Interviewer: A tryptophan sits between two closely spaced cysteines in our target, a DsbA family oxidoreductase from Pseudomonadota, and it lies at the site a 93-residue minibinder is meant to cover.

The target sequence is: MNMLAFSPAPVVVEIIYDLVCPWCYIGTRRLLRMMRRRPDIDMAVEWRPFLLNPDMPRAGMTRSAYIQRKFGAEDRARRLFATITDLGRSEDIAFRFDLIRTTPSSVDAHRLVHFAAGFDRAEVVASAIFKAYFCEGQDIGAYDVLLRIGEAAGLPMAETRTFLAGDVATDLVHADNLRAHRLGINGAPCFILGRRHAIAGAQEPEVLECLLNVAIFDLSMSDAD

The starting binder is: SAMRELVRLYLLSLISEADLFRDIDDDDFGFGGSHGLDFEEARDEAKNAKSFEELREVARRVAENRGFDDIDDDSTADEVIKVLDQIYERFQF

Co-folded model of the target and the binder:
């Protein structure tokens, strides 16, 4: 290796997401597939909380109350979830919306992803939380559920227990949610590449790769001329 | 141009999603917009567009179908993308 070679900084990939958002589950799966197709590009992922329900009580609410509030009509929600379920199959996601009994606050789940980032386990933890909620109907607002996910992800358990029992990073979750809104981002998922180029929605890998190419080109042009 | 191709692909993605959910979006018509977008025609026009101006015109019709009238003859690629972002945000619930 040429020890005089300079390694450029990675392309930053910001995922603006919520763990109770089924489109975020699909979208993050698609993003990760795109990234695996481009091993030639050094990318660094930042998991940036967005709160679909920033006023959700810490205890959450029943799913029926949430569906009534969010969608107004159970039939409309049922048709929407059926369509999302069909889309999930293409991403190997076995959605089980029928198993969900509680719509939780996602704040503590986001805190766990933040904690896991310090151990290079953010993706593993985020993926496990999505699966626990959407595929298994587990209450991802519950301490014992999050603790089990952290254990399975290989997090240090004494530290994880202490972290989850406290409130560390709660302010960071809310600050990231506010940051998204200040950037003019009012929905999830949203993907920001190169700190500058953003698109909304659970985009197919081909769209995300095109966005990556725009970001790479723009970064190459931002050097002093 | 990479930005023009991003507009094309992003627009095609939006058309496909709107088509997929058209039966669910019956109470989400846009004021002042055209009803009854021909999704296959819009998709074909976006695929075959030879200029940004052609893509912008398809994007205008798609946006109007979704209730947005913010795309005009002077809109830049970045401005078009911003409108498409807003459409996604509105319909992601």

How do the two meet?

Designer: Every structure and binding effect here is a computed estimate that only experiments could confirm. That tryptophan, the target's Trp23, touches the binder's Phe21. Earlier in binder helix 1, Leu6 lies against the target's Cys210, Leu211 and Val214, while Tyr10 hydrogen-bonds to the backbone of its Ala200. Binder helix 4 runs along the target's Ala200 and the loop around Asn186. This design is our first template, the best so far, against which a mutant is compared.

Interviewer: What happens with Asp27Asn, in a binder loop?

Designer: It ranks worse. Neither side chain holds a steady contact with the target. Elsewhere, binder Asp25 gains a salt bridge to the target's Arg76 and binder Gln92 meets Trp23, while binder Phe93 leaves the target's Phe71. These shifts do not clearly explain the result, and the template stays.

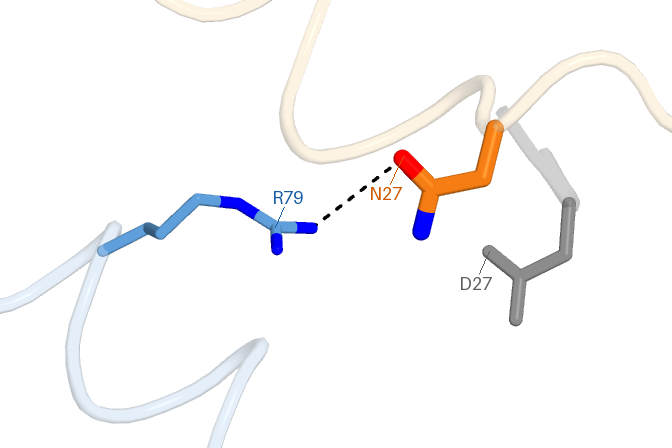
Asp27Asn near the target's Arg79, with the old binder laid onto the new pose; in close-ups the old side chain is gray, the new one orange and target residues blue. Dashes in these pictures mark polar contacts in a single prediction; only those that persist from model to model count as bonds in the text.

Interviewer: And Leu20Pro/Lys82Ser/Tyr88Trp?

Designer: Predicted affinity falls sharply. In helix 1, Leu20 lies against the target's Thr83 and Leu87, whereas proline meets Trp23, and the neighbouring Phe21 loses its target contacts. In helix 4, Ser82 gives up lysine's faint touch on the target's Leu183 and Gly184. Trp88 keeps only the target's Gly201, losing Ala200 and tyrosine's hydrogen bond to Gln203. Proline may distort the helix and tryptophan may fit poorly, but their effects cannot be separated.

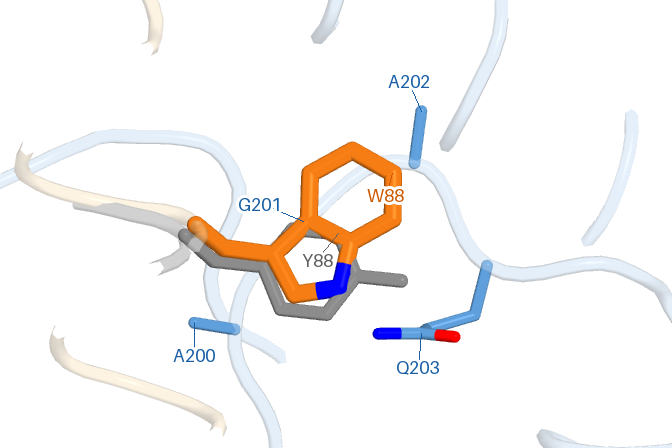
Tyr88Trp beside the target's Ala200, Gly201, Ala202 and Gln203.

Interviewer: What about Glu89Phe, in helix 4?

Designer: The modelled interface improves. Glutamate touches the target's Asn186 and Gly187 and hydrogen-bonds to the Asn186 backbone. Phenylalanine gives up that bond but covers the same residues and extends to Ile185 and Ala200. Glycine and alanine leave room for a flat ring, so I infer that burying nonpolar surface here is worth more than the polar bond. This mutant becomes the template.

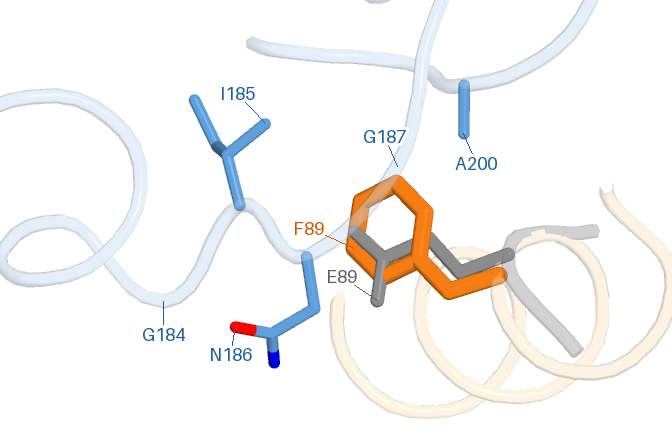
Glu89Phe with the target's Gly184, Ile185, Asn186, Gly187 and Ala200.

Interviewer: How does Glu17Gln/Asp23Tyr/Asp85Asn compare with that?

Designer: It brings a predicted gain. In helix 4, Asp85 hydrogen-bonds to the target's Ala200 backbone, and asparagine bonds to the backbone of Ala198 as well. An amide can both donate and accept hydrogen bonds, which suits an exposed strand edge. In helix 1, Gln17 just grazes the target's Trp23, where glutamate has no steady contact, and binder Tyr23 brushes Arg79 as aspartate does. Binder Ile24 also gains a backbone hydrogen bond to Arg79. Asn85 is a plausible contributor, but it is not isolated, and all three mutations enter the template.

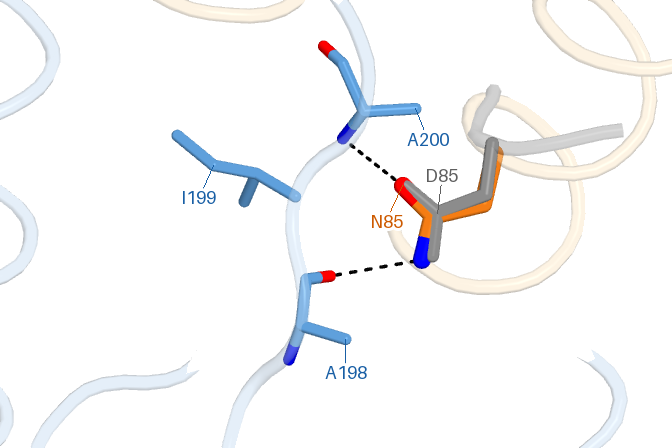
Asp85Asn alongside the target's Ala198, Ile199 and Ala200.

Interviewer: What comes of Leu20Arg/Gln92Glu/Phe93Asn?

Designer: Predicted affinity is about level. Arg20 keeps leucine's contact with the target's Thr83 and adds Leu87. In the binder's tail, Gln92 and Phe93 only skim the target. Glu92 rests on Trp23 and Gly201 and hydrogen-bonds to the Ala202 backbone, while Asn93 forms hydrogen bonds with Lys70 and Ala188. The extra contacts bring no clear benefit, perhaps because a flexible tail is costly to pin down. The template is unchanged.

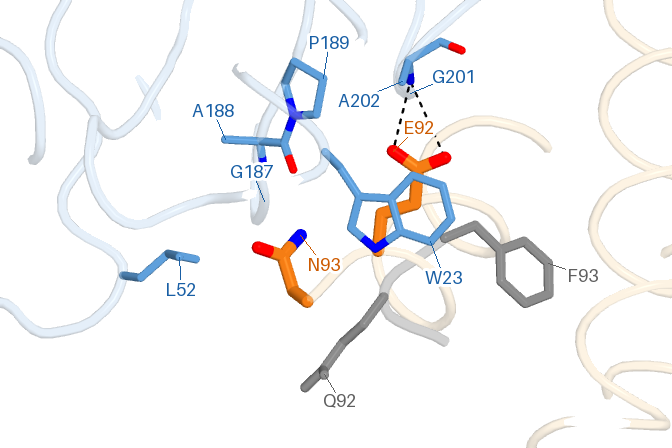
Gln92Glu and Phe93Asn among the target's Trp23, Leu52, Gly187, Ala188, Pro189, Gly201 and Ala202, with the old binder laid onto the new pose.

Interviewer: And Leu6Phe/Leu20Met/Tyr88Leu?

Designer: The modelled interface deteriorates. Phe6 keeps the target's Cys210 and Leu211 but trades Val214 for Ile199, and binder Ala2 loses Val214 too. Met20 retains Thr83 and adds Leu87. Leu88 holds only Ala200, without tyrosine's contact with Gly201 or its hydrogen bond to Gln203. Either the bulkier ring at 6 or the missing hydroxyl at 88 could be responsible.

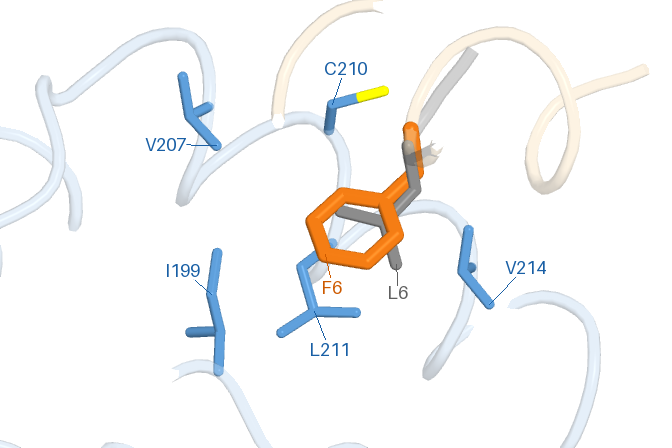
Leu6Phe with the target's Ile199, Val207, Cys210, Leu211 and Val214.

Interviewer: What does Leu6Arg do?

Designer: It produces a large predicted loss. Leucine nestles against the target's Cys210, Leu211 and Val214, but with arginine the binder has no reliable placement, so I cannot describe new contacts. The likely reason is that this nonpolar patch cannot compensate for burying a charge. Here the effect traces to a single mutation.

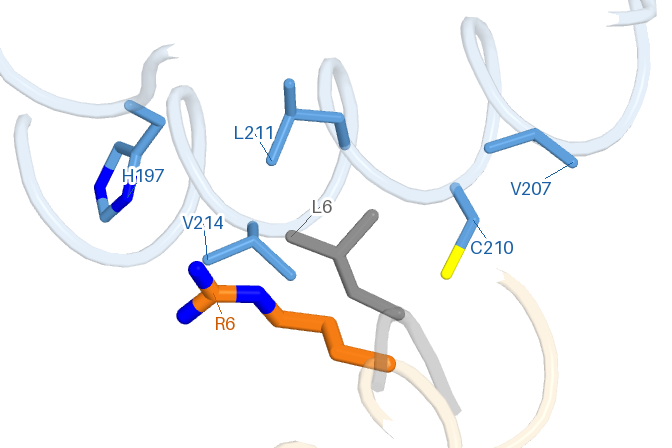
Leu6Arg with the target's His197, Val207, Cys210, Leu211 and Val214.

Interviewer: How about Leu6Val/Ser13Asp/Asp25Glu?

Designer: That mutant ranks far worse. The shorter Val6 still meets the target's Cys210 and Leu211 but misses Val214. Ser13 hydrogen-bonds to the target's Gln203, whereas Asp13 loses that bond and brings a negative charge close to Glu204. Glu25 fails to keep aspartate's salt bridge with the target's Arg76. Poorer filling, repulsion and the lost ion pair may all contribute.

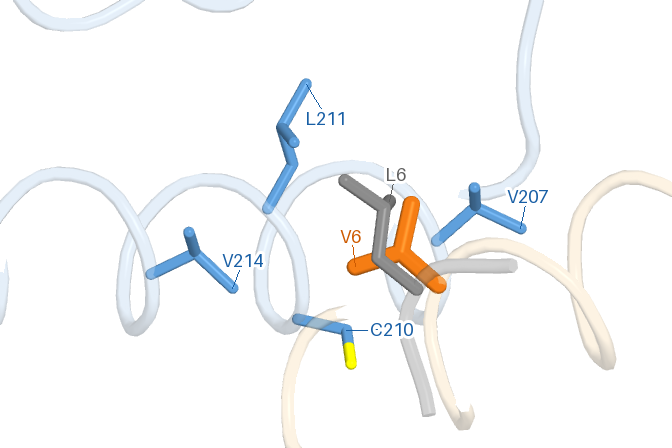
Leu6Val facing the target's Val207, Cys210, Leu211 and Val214.

Interviewer: What about Glu5Lys, in helix 1?

Designer: The ranking hardly moves. Lysine leans on the target's Cys210 just as glutamate does, although binder Met3 loses Val214. The contact probably uses the carbon stem that both side chains share, leaving the charge less important.

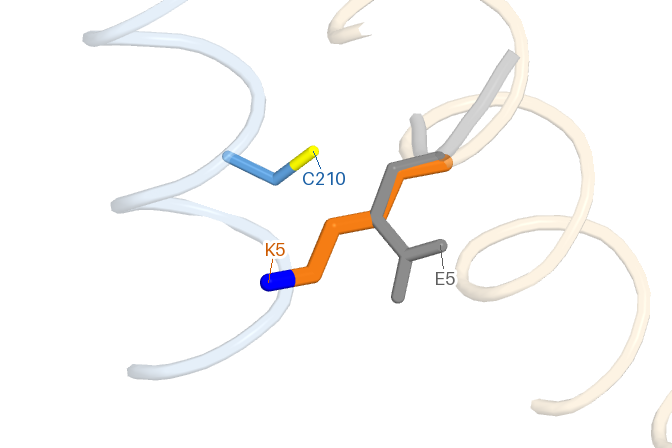
Glu5Lys next to the target's Cys210.

Interviewer: And Glu5Arg?

Designer: By the model, it is about as likely to bind as the template. Arginine keeps Cys210 and adds a salt bridge to the target's Glu206, while Met3 again loses Val214. An ion pair at the rim may earn little because water competes for both partners. Glu5 stays.

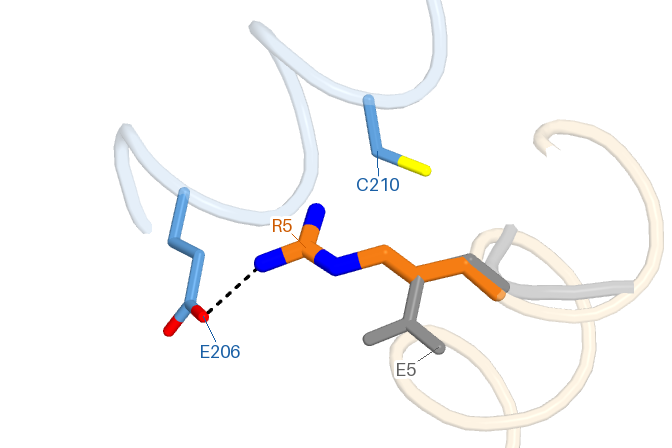
Glu5Arg with the target's Glu206 and Cys210.

Interviewer: What does Gln92Glu do by itself?

Designer: The modelled interface is essentially as good as before. Glutamine brushes the target's Trp23 and Lys70, and glutamate makes similarly faint contacts with Trp23, Phe71, Arg76 and Leu80. Neither appears to anchor the tail.

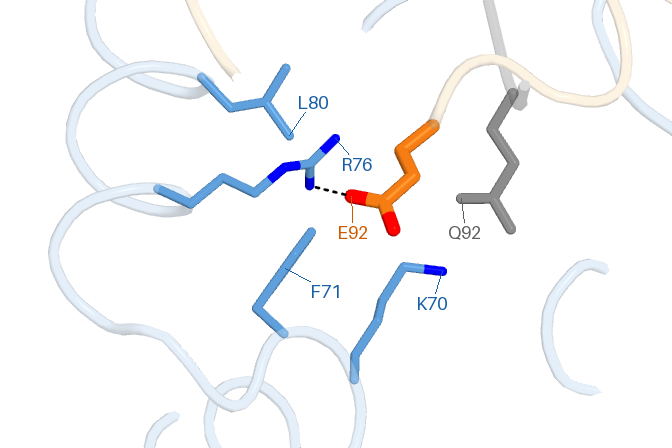
Gln92Glu near the target's Lys70, Phe71, Arg76 and Leu80.

Interviewer: And Phe93Asn by itself?

Designer: There is no clear predicted gain or loss. Phenylalanine only skims the target's Trp23. Asparagine touches Gly187 and hydrogen-bonds to the Asn186 backbone, while its own backbone bonds to Lys70. Its partners differ somewhat from those it has in the triple mutant, which fits a mobile tail. The template keeps its original ending.

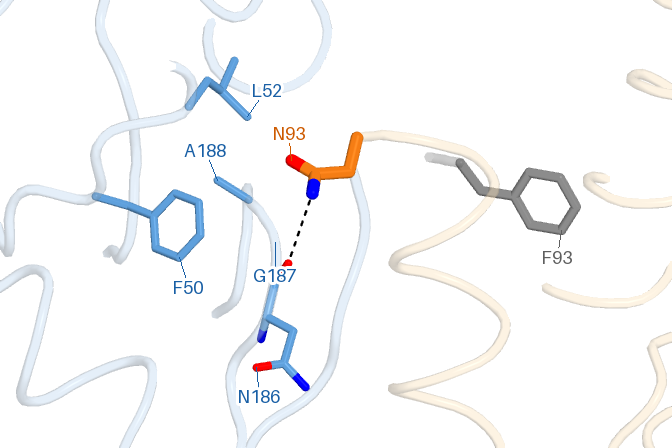
Phe93Asn among the target's Phe50, Leu52, Asn186, Gly187 and Ala188, with the old binder laid onto the new pose.

Interviewer: How does Tyr10Leu/Tyr23Leu/Asp78Tyr fare?

Designer: Predicted affinity falls. Tyr10 lies against the target's Ile199 and Gln203 and hydrogen-bonds to the Ala200 backbone, but the shorter leucine lacks a hydroxyl and scarcely reaches them. Leu23 loses a light touch on the target's Arg79. In helix 4, Tyr78 gives up aspartate's hydrogen bond to the target's His197 and merely grazes Arg196. I suspect the losses at 10 and 78, though neither is isolated.

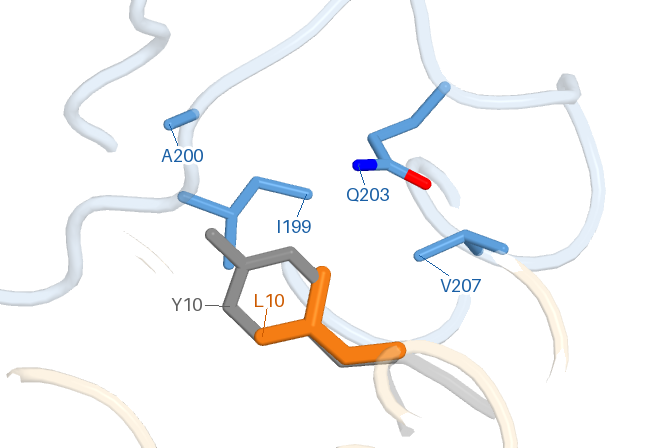
Tyr10Leu with the target's Ile199, Ala200, Gln203 and Val207.

Interviewer: What about Ala2Leu, at the start of helix 1?

Designer: It ranks about the same. Alanine touches the target's Val214, and leucine spreads onto Asn213 and Phe217 as well. There is room for it, but this added contact at the helix tip seems to matter little, so Ala2 remains.

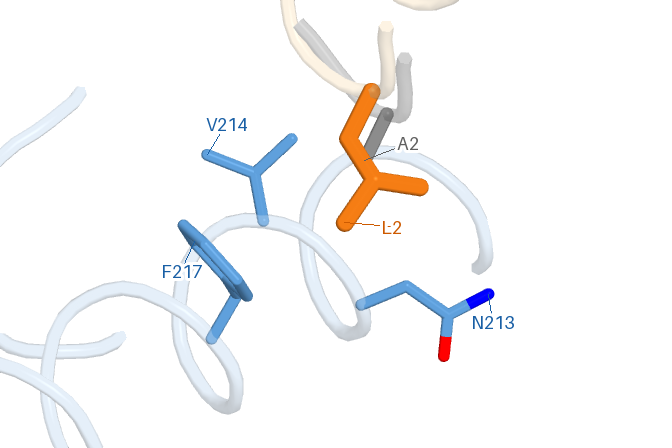
Ala2Leu against the target's Asn213, Val214 and Phe217.

Interviewer: And Met3Asp/Asp26Tyr/Asn85Leu?

Designer: By the model, it is far less likely to bind. In the template, Met3 rests on the target's His197 and Val214, Asp26 brushes Arg79 from a loop, and Asn85 bonds to the backbone of Ala198 and Ala200. The mutant has no dependable docked structure. Aspartate would put a charge beside nonpolar surface, and leucine's side chain cannot hydrogen-bond to the strand, but these are inferences about mutations made together.

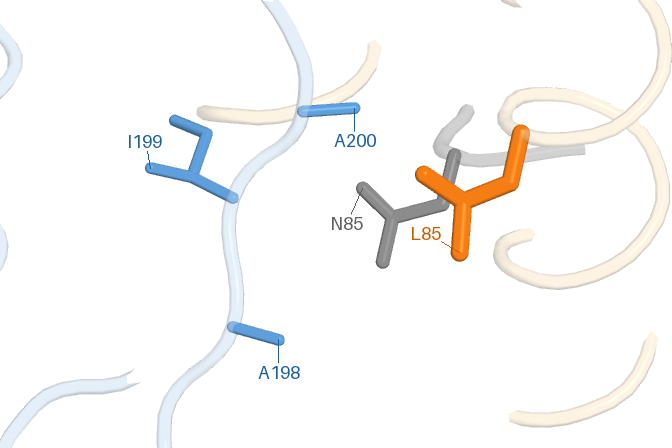
Asn85Leu with the target's Ala198, Ile199 and Ala200.

Interviewer: Which design comes out best overall?

Designer: The one carrying Glu17Gln/Asp23Tyr/Asp85Asn/Glu89Phe. It ranks better than the start, and its interface is predicted with confidence.

Its sequence is: SAMRELVRLYLLSLISQADLFRYIDDDDFGFGGSHGLDFEEARDEAKNAKSFEELREVARRVAENRGFDDIDDDSTADEVIKVLNQIYFRFQF

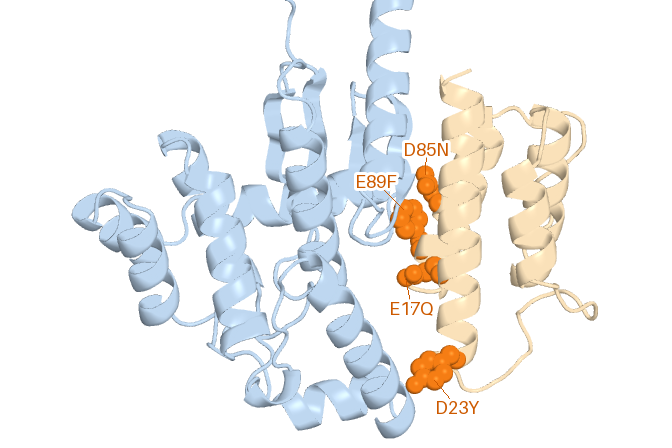
The whole final complex, with the target pale blue, the binder pale orange and the side chains that differ from the start as orange spheres.

Interviewer: So what does this target want from a binder?

Designer: The predictions favor leucine at binder position 6, against the target's Cys210, Leu211 and Val214, and phenylalanine at 89, over its Ile185 to Gly187 loop. Those preferences have support from single mutations. Combined mutants suggest keeping polar partners for the target's strand and nearby loop: Asn85 for Ala198 and Ala200, Tyr10 for Ala200, and Tyr88 and Ser13 for Gln203. Met3, Asp25 and Asp78 also look worth preserving.

The predictions argue against a charge at 6 and against replacing Asp27 with asparagine. More tentatively, they disfavor resizing Leu6, proline at 20, an acid at 13 and purely nonpolar replacements at 10, 85 or 88. Binder positions 2, 5, 92 and 93 tolerate the changes tried, but extra contacts there bring no predicted gain.